# Side-chain substitutions in a nanobody against HPr

The surface this nanobody covers on the phosphocarrier protein HPr from Planctomycetota spans parts of helices, strands and loops. The helices present methionine and glutamine side chains, the strands carry acidic groups and an arginine, and the loops contribute a proline, a lysine and further polar residues. The nanobody meets this mixed surface with its second and third complementarity-determining regions, CDR2 and CDR3, and with part of its framework.

Target sequence: MPDDLEQAQREVVITNRQGLHARPVMKFVDLAMQYPCEVSVINGQQRADGKSPMEMMLLVGVPGTRLTLHARGERAAAALEALAQLIDSKFGED

Starting nanobody: QVQLVESGGGLVQAEGSLRLSCLVSGDISSDSAMGWYRQAPGKQREFVARILSSGKEIYADSVRGRFTISKDNSKKTLYLQMGSLQPEDTAVYYCRLYSGGSYWGQGTQVTVSS

The predicted pose of the binder on its target:
């Protein structure tokens, strides 16, 4: 079986006061771009490619929003740990 | 409108080399990251390499040390230099541009015979 089947999933909560606006989106995307794996961000029925600023900008993420991070491929778990840490630190805001 | 056109694929014997090109039509920012993906028959598309706007290069473990990504902004062209090719590298190779949305080329076939 191909090793490209590594998957990881993690639930996070948006807690910075301004939510998932352009600056947090770009920080998320820039960090996700450091990892080879594919990253998806899911909010209920909405899904965004975590390496696409446009798709991420369309994702609704007010404070209190629960998101599911999903990654598939090489270093998927490490990518989600880094992204969760970015979110937990409120994207360096507040 | 942005279009990506890959070229340079072909048939090569194991341990051989190929250089892929991806020509970008339209105006691209020097801030745009670009990358290469590949899809072998019966497999999901997998990441190969990415070059960030900063010039940082990111490689899948399976190609690190054998492949080199580069770009020439004056020619609007992304390159993938592939060395020490093995049959497992056989795939359709796709160029990706990370500019606002994601743009993909139609792919170029690379076949590595044993």
């Amino acid at each position: 079986m191909p090793d490209d089947l590594e998957q990881a999933q993690r639930e996070v909560v948006i807690t910075n006061r301004q939510g998932l606006h352009a600056r947090p989106v770009m920080k998320f995307v820039d960090l996700a771009m450091q990892y080879p794996c594919e990253v998806s961000v899911i909010n209920g029925q909405q899904r965004a490619d975590g390496k696409s600023p446009m798709e991420m900008m369309l994702l609704v993420g007010v404070p209190g929003t629960r998101l599911t991070l999903h990654a598939r491929g090489e270093r998927a778990a490490a990518a989600l740990e880094a992204l969760a840490q970015l979110i937990d630190s409120k994207f360096g805001e507040d | 409108q942005v279009q990506l056109v890959e070229s340079g694929g072909g048939l090569v014997q194991a341990e051989g080399s190929l250089r892929l090109s991806c020509l970008v039509s339209g105006d691209i920012s020097s801030d745009s990251a670009m990358g290469w993906y590949r899809q072998a028959p019966g497999k999901q598309r997998e990441f190969v390499a990415r070059i960030l706007s900063s010039g940082k290069e990111i490689y899948a473990d399976s190609v690190r040390g054998r492949f080199t990504i580069s770009k020439d902004n004056s020619k609007k062209t992304l390159y993938l230099q592939m060395g020490s090719l093995q049959p497992e590298d056989t795939a359709v190779y796709y160029c990706r541009l990370y500019s606002g949305g994601s743009y993909w080329g139609q792919g170029t076939q690379v076949t590595v015979s044993s």

Numbering runs sequentially along each chain and follows no antibody scheme. However plausible they seem, the structures and binding effects described here are computed, and none is measured. Each variant is compared with the parent sequence, the best design so far, which remains the starting nanobody until a variant replaces it. Substitutions always refer to the binder.

## Lys56Tyr

Lys56 in CDR2 forms a hydrogen bond with the target's Gln34. Replacing it with tyrosine is expected to reduce affinity sharply. The variant has no reliably modelled binding position, so its contacts are unknown. A flexible lysine may reach the glutamine amide in a way that a rigid, bulky ring cannot.

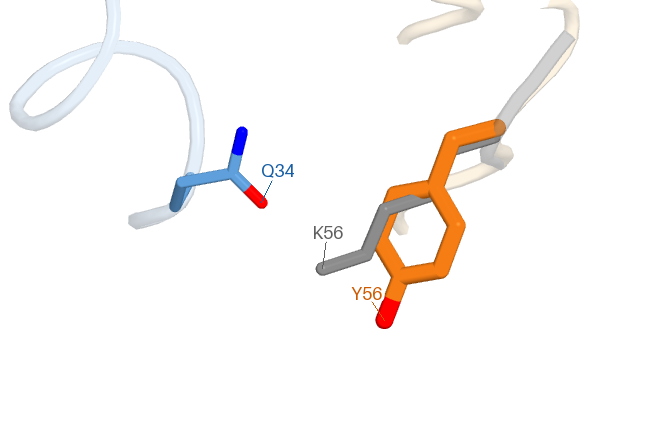
Lys56Tyr is overlaid on the parent's pose near the target's Gln34, with the old side chain gray, the new one orange and target residues blue. Each close-up shows one of several predicted models, with close polar atoms joined by dashes; the text goes by what most predictions agree on, which may be fewer bonds.

## Tyr98Ile and Gly100Trp

In CDR3, Tyr98 lies against the target's Met33 and Lys51, while Gly100 makes a backbone-to-backbone hydrogen bond with the target's Met54. Putting isoleucine and tryptophan at these respective positions is expected to hurt binding badly. No dependable complex emerges. Losing a broad aromatic face could be responsible, as could crowding by tryptophan.

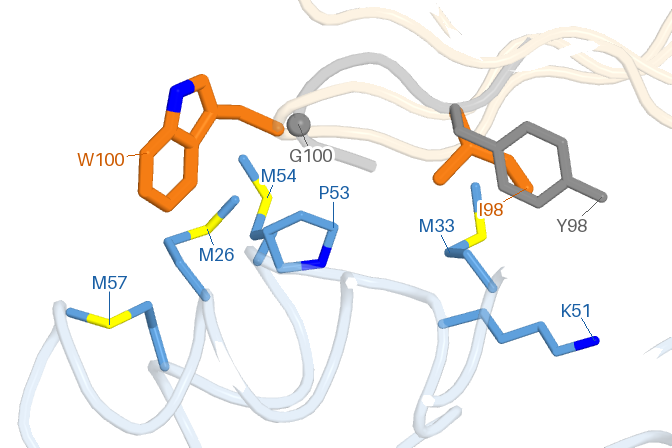
Tyr98Ile and Gly100Trp appear with target residues including Met33, Lys51, Pro53 and Met54.

## Arg50Trp and Arg96Glu

Arg50 in CDR2 donates hydrogen bonds to the backbone of the target's Met33 and Tyr35 and rests against its Met33 and Lys51. Arg96 in CDR3 forms salt bridges with the target's Glu38 and Asp49. With tryptophan at 50 and glutamate at 96, affinity is expected to fall steeply. The placement becomes uncertain. Both guanidinium groups are gone and an acid would face two acids, though the separate costs are unknown.

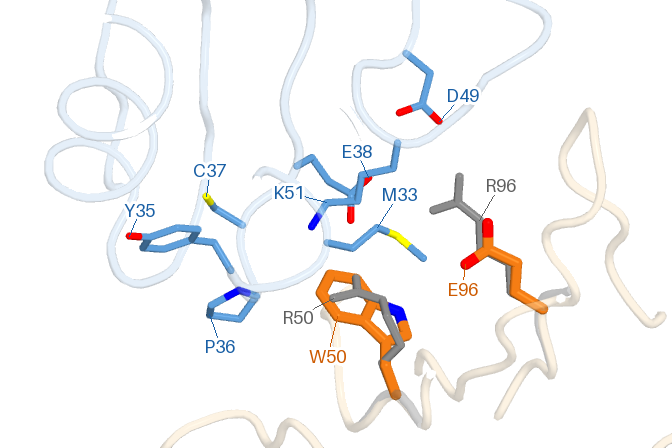
Arg50Trp and Arg96Glu are superimposed on the parent's pose beside the target's Met33, Tyr35, Glu38, Asp49 and Lys51.

## Arg96Asn

Here Arg96 alone changes, trading its charge pairing with the target's Glu38 and Asp49 for a neutral amide. The substitution is expected to reduce affinity greatly, and the nanobody cannot be positioned with confidence. Since asparagine brings no charge repulsion, the likely cause is the loss of arginine's positive charge and reach.

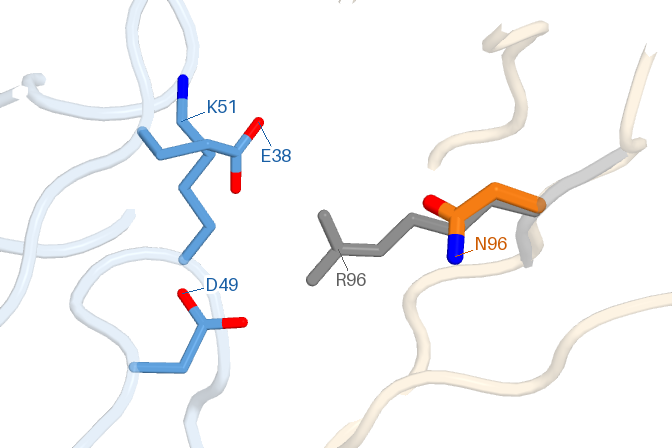
Arg96Asn is shown in the parent's pose with the target's Glu38, Asp49 and Lys51.

## Leu52Tyr and Tyr98Ser

Leu52 in CDR2 and Tyr98 both contact the target's Met33, and Tyr98 also meets its Lys51. Enlarging the first to tyrosine while shrinking the second to serine is expected to hurt considerably. The modelled binding mode is unreliable. Either change could spoil the nonpolar fit around the methionine.

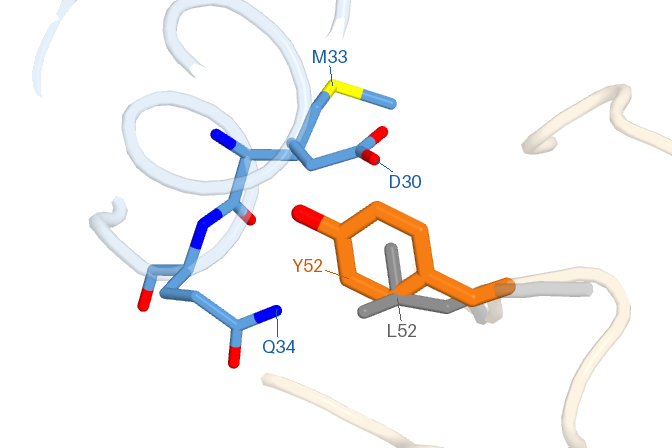
Leu52Tyr is laid onto the parent's pose near the target's Asp30, Met33 and Gln34.

## Leu52Gln

Glutamine replaces Leu52, a hydrophobic neighbor of the target's Met33. A large loss of affinity is expected, and no clear docking arrangement is found. The two side chains are broadly similar in size, which suggests that a polar amide is a poor substitute for hydrocarbon against methionine.

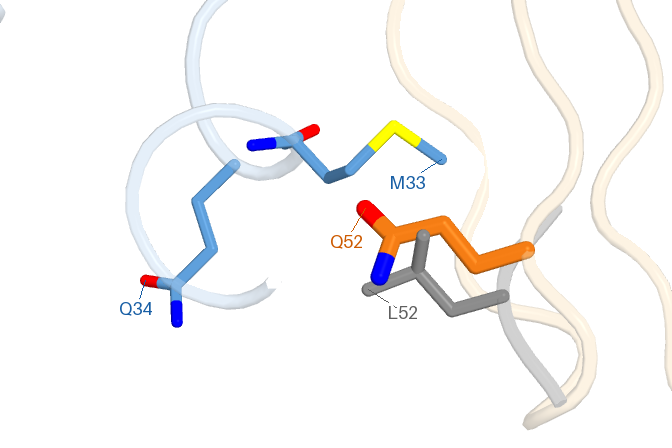
Leu52Gln is drawn with the target's Met33 and Gln34.

## Leu52Ser and Tyr59Ile

This variant puts serine in place of Leu52, beside the target's Met33, and isoleucine in place of Tyr59, a CDR2 residue that only grazes the target's Arg75. Together they are expected to reduce affinity severely. The complex is poorly defined. A small polar residue at 52 is a reasonable suspect, but Tyr59Ile may also contribute.

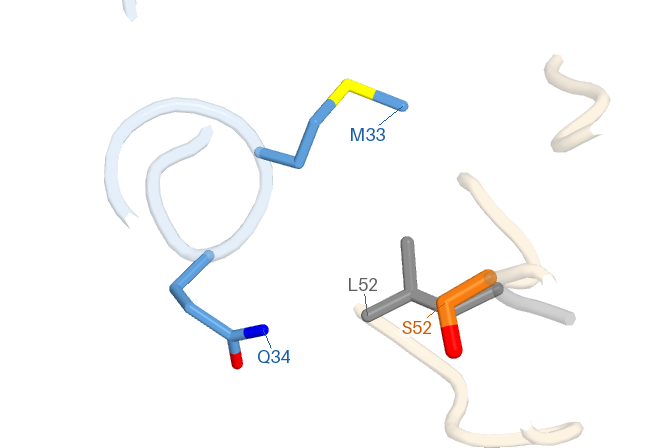
Leu52Ser is overlaid on the parent's pose next to the target's Met33 and Gln34.

## Gly100Asn

Gly100, whose backbone bonds to that of the target's Met54, becomes asparagine. Affinity is expected to stay about the same, and the parent sequence is retained. Asn100 keeps the hydrogen bond, as befits a main-chain interaction. The position evidently has room for a side chain, although this polar one adds no apparent benefit.

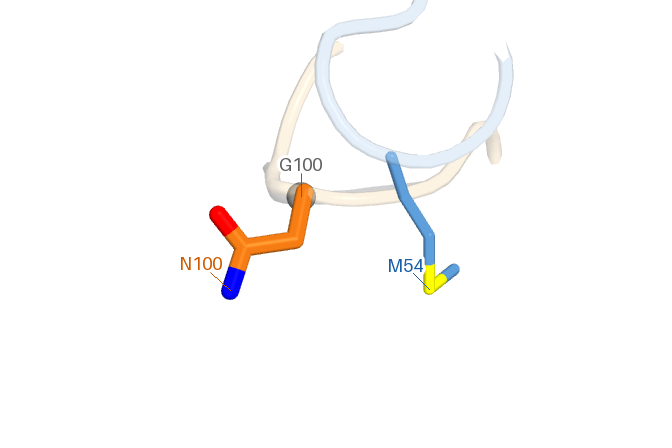
Gly100Asn is shown beside the target's Met54.

## Tyr98Glu

Glutamate takes the place of the Tyr98 ring, which lies across the target's Met33 and Lys51. This is expected to hurt binding greatly, leaving no trustworthy model of the complex. An acid might in principle pair with the lysine, but the ring's contact with methionine and with the lysine's hydrocarbon stem is probably worth more.

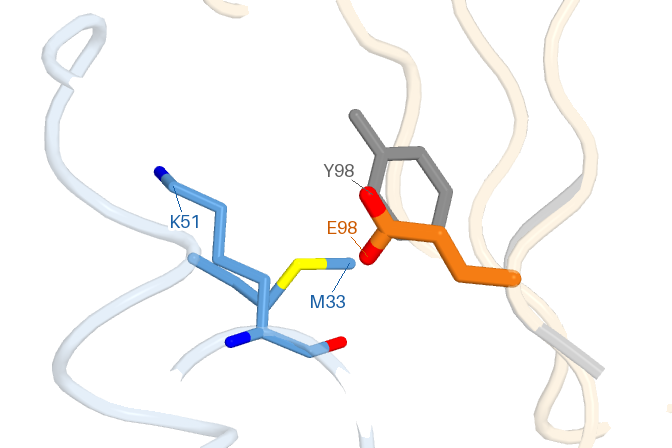
Tyr98Glu is superimposed on the parent's pose with the target's Met33 and Lys51.

## Ile58Phe and Gly101Asp

Ile58 in CDR2 sits against the target's Gln34, and Gly101 in CDR3 brushes its Ser52 and Met54. Changing them to phenylalanine and aspartate, respectively, is expected to reduce affinity strongly. The nanobody's orientation is unresolved. The larger ring may crowd the glutamine, or the charge may be unwelcome near methionine.

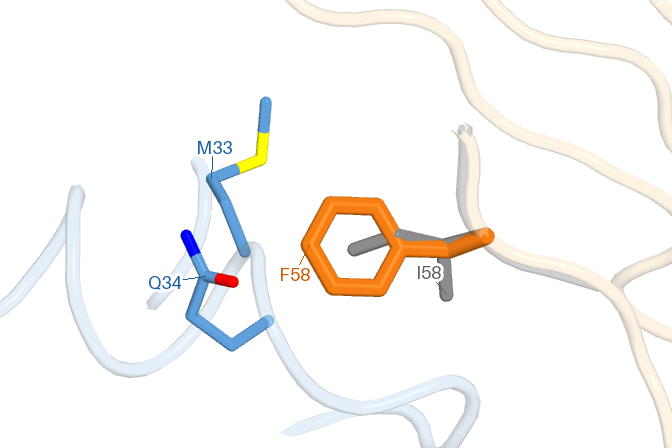
Ile58Phe is shown in the parent's pose near the target's Met33 and Gln34.

## Arg50Val

Arg50 bonds to the backbone of the target's Met33 and Tyr35 while lying close to the like charge of its Lys51. Valine at this position is expected to hurt a great deal. No convincing bound arrangement results. Any relief of repulsion seems outweighed by the loss of hydrogen bonds and contact surface that a short hydrocarbon cannot supply.

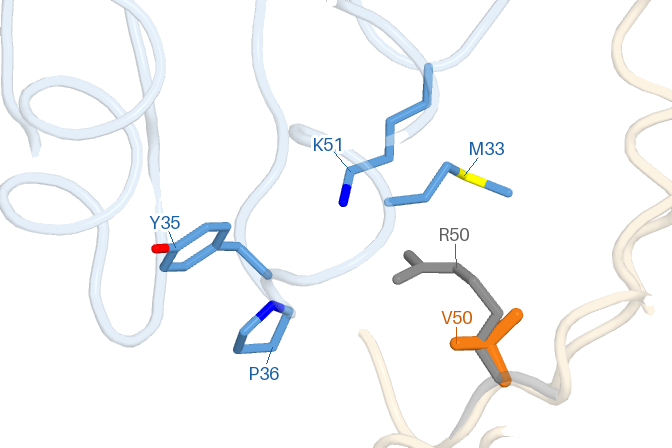
Arg50Val is laid onto the parent's pose beside the target's Met33, Tyr35, Pro36 and Lys51.

## Tyr59Phe and Gly100Leu

Tyr59, in marginal contact with the target's Arg75, becomes phenylalanine, and Gly100, backbone-bonded to the target's Met54, becomes leucine. The pair is expected to enhance affinity greatly, and this variant becomes the parent sequence.

Phe59 has no consistent target contact, and Leu100 preserves the backbone bond. Elsewhere, the binder's Tyr37 loses its packing against the target's Glu38, and Arg96 loses its salt bridge to that same acid. These contacts do not explain the gain. Leucine is a chemically suitable neighbor for methionine, but neither substitution can be credited alone.

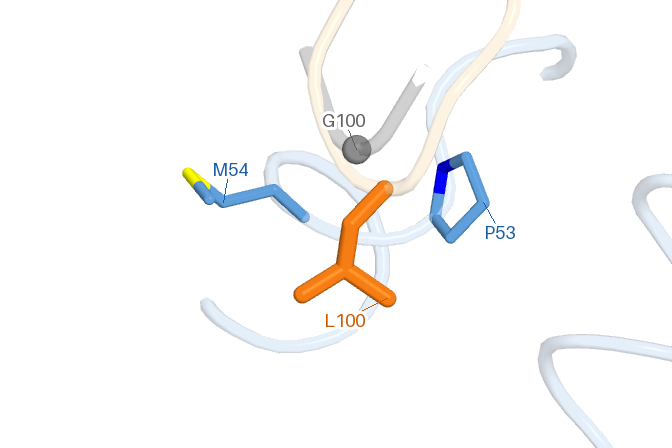
Gly100Leu appears with the target's Pro53 and Met54.

## Glu57Thr

Glu57 in CDR2 has no persistent contact with the target. Exchanging it for threonine is expected to leave affinity essentially unchanged, and the substitution is not carried forward. Thr57 is equally uninvolved, which probably explains why the lost charge matters so little.

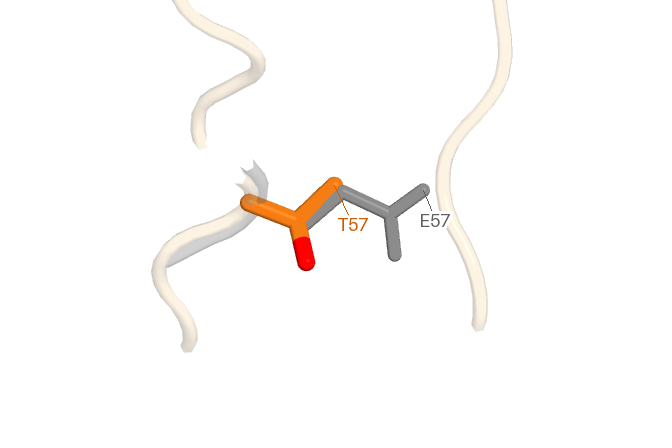
Glu57Thr is shown with no target residue close enough to be drawn.

## Leu52Ile and Gly101Asp

Leu52, against the target's Met33, changes to its isomer isoleucine, while Gly101, at the fringe of the target's Met54, changes to aspartate. The combination is expected to reduce affinity and is set aside. Both new residues keep the old contacts, but Lys56 loses its hydrogen bond to the target's Gln34 and Tyr98 its contact with the target's Lys51. Altered branching or the new charge may shift the fit.

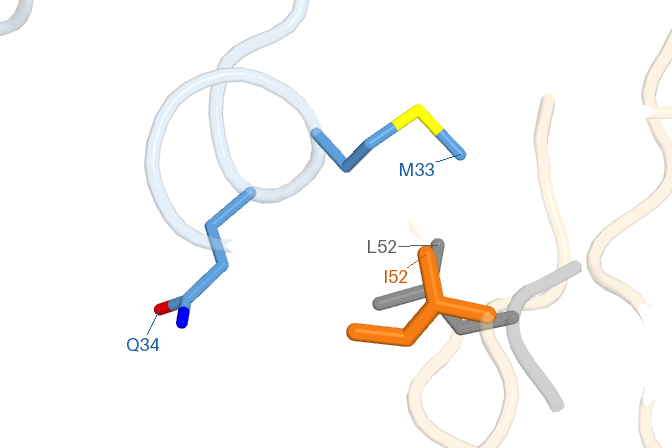
Leu52Ile is drawn with the target's Met33 and Gln34.

## Leu52Tyr

Tyrosine now replaces Leu52, next to the target's Met33, as the only change to the parent sequence. It is expected to hurt binding severely, and the binding position is again indeterminate. Taken with the other variants at 52, this suggests a need for leucine's particular size and shape as well as its hydrophobicity.

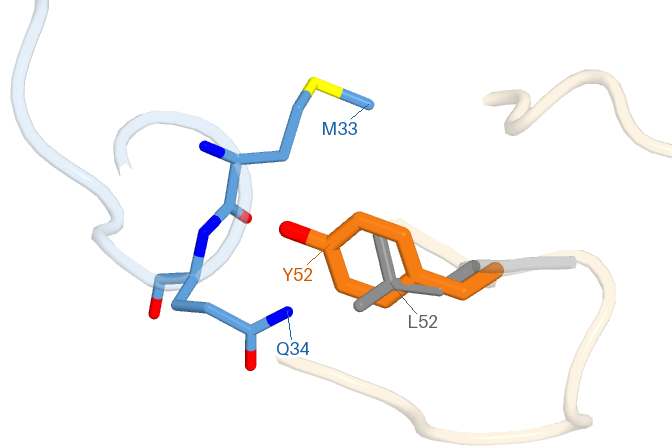
Leu52Tyr is overlaid on the parent's pose near the target's Met33 and Gln34.

## Gly101Ile

Gly101, which makes only glancing contact with the target's Met54, becomes isoleucine. The substitution is expected to help, and it joins the parent sequence. Ile101 now nestles against the methionine. The gain probably comes from covering nonpolar surface that glycine leaves open, a role for which aspartate is poorly suited.

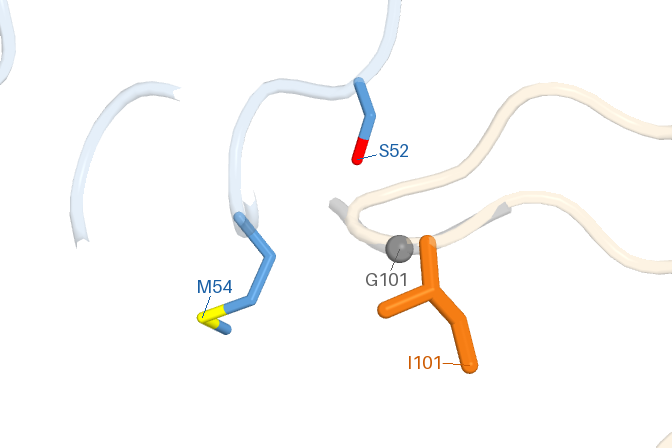
Gly101Ile is shown beside the target's Ser52 and Met54.

## Arg50Glu

Arg50, hydrogen-bonded to the backbone of the target's Met33 and Tyr35 and close to its Lys51, is switched to glutamate. Affinity is expected to drop sharply, and the parent sequence stands. The model cannot settle on a complex. Although its charge complements lysine, glutamate cannot donate hydrogen bonds to backbone carbonyls, so arginine's multiple donors seem the more valuable feature.

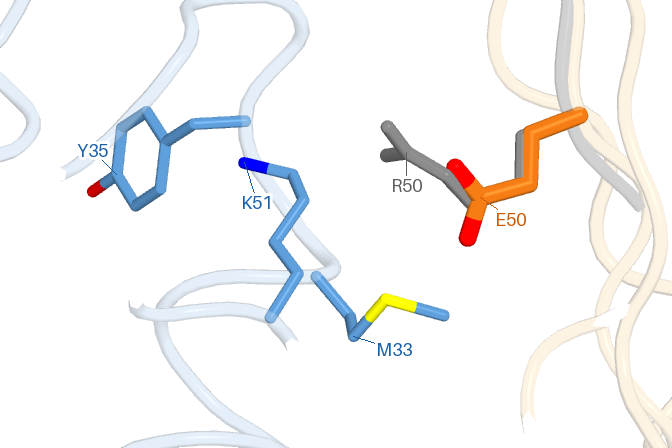
Arg50Glu is superimposed on the parent's pose with the target's Met33, Tyr35 and Lys51.

## The resulting nanobody

The best design carries Tyr59Phe, Gly100Leu and Gly101Ile. It is expected to bind far better than the starting nanobody, with moderate confidence in the modelled interface.

Final sequence: QVQLVESGGGLVQAEGSLRLSCLVSGDISSDSAMGWYRQAPGKQREFVARILSSGKEIFADSVRGRFTISKDNSKKTLYLQMGSLQPEDTAVYYCRLYSLISYWGQGTQVTVSS

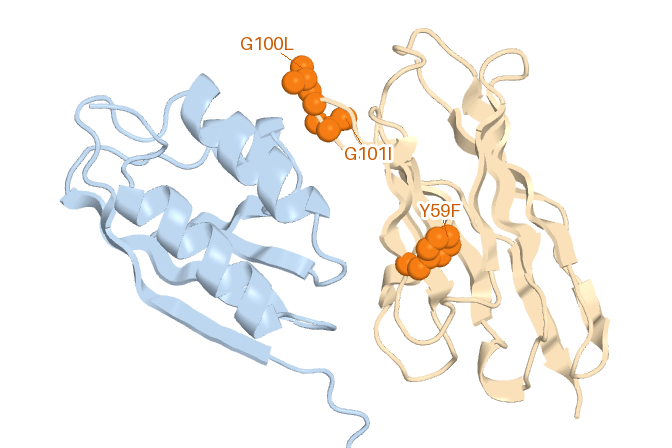
The whole final complex shows the target in pale blue, the binder in pale orange and the side chains that differ from the start as orange spheres.

## What HPr asks of a binder

The predictions favor nonpolar cover for two target methionines. Met33 is best served by the binder's Leu52 and aromatic Tyr98. Met54 takes a backbone hydrogen bond from position 100 and, in the final model, contacts both Leu100 and Ile101, although only the isoleucine's benefit is shown in isolation.

They also favor long, basic side chains on the binder: Arg50 for the target backbone at Met33 and Tyr35, Arg96 for the target's Asp49, and Lys56 for its Gln34, which Ile58 also contacts. In the framework, Lys43, Gln44, Phe47 and Asp61 meet the target's Asp3, Arg72, Pro36 and Glu74, respectively, but their importance is untested.

The changes predicted to be worth avoiding are replacing either arginine, putting a polar or aromatic residue at 52, and introducing a ring at 56. Acids at 50 or 98 fare badly despite the target's nearby Lys51, suggesting that existing hydrogen bonds and close packing count for more here than a possible new charge pair.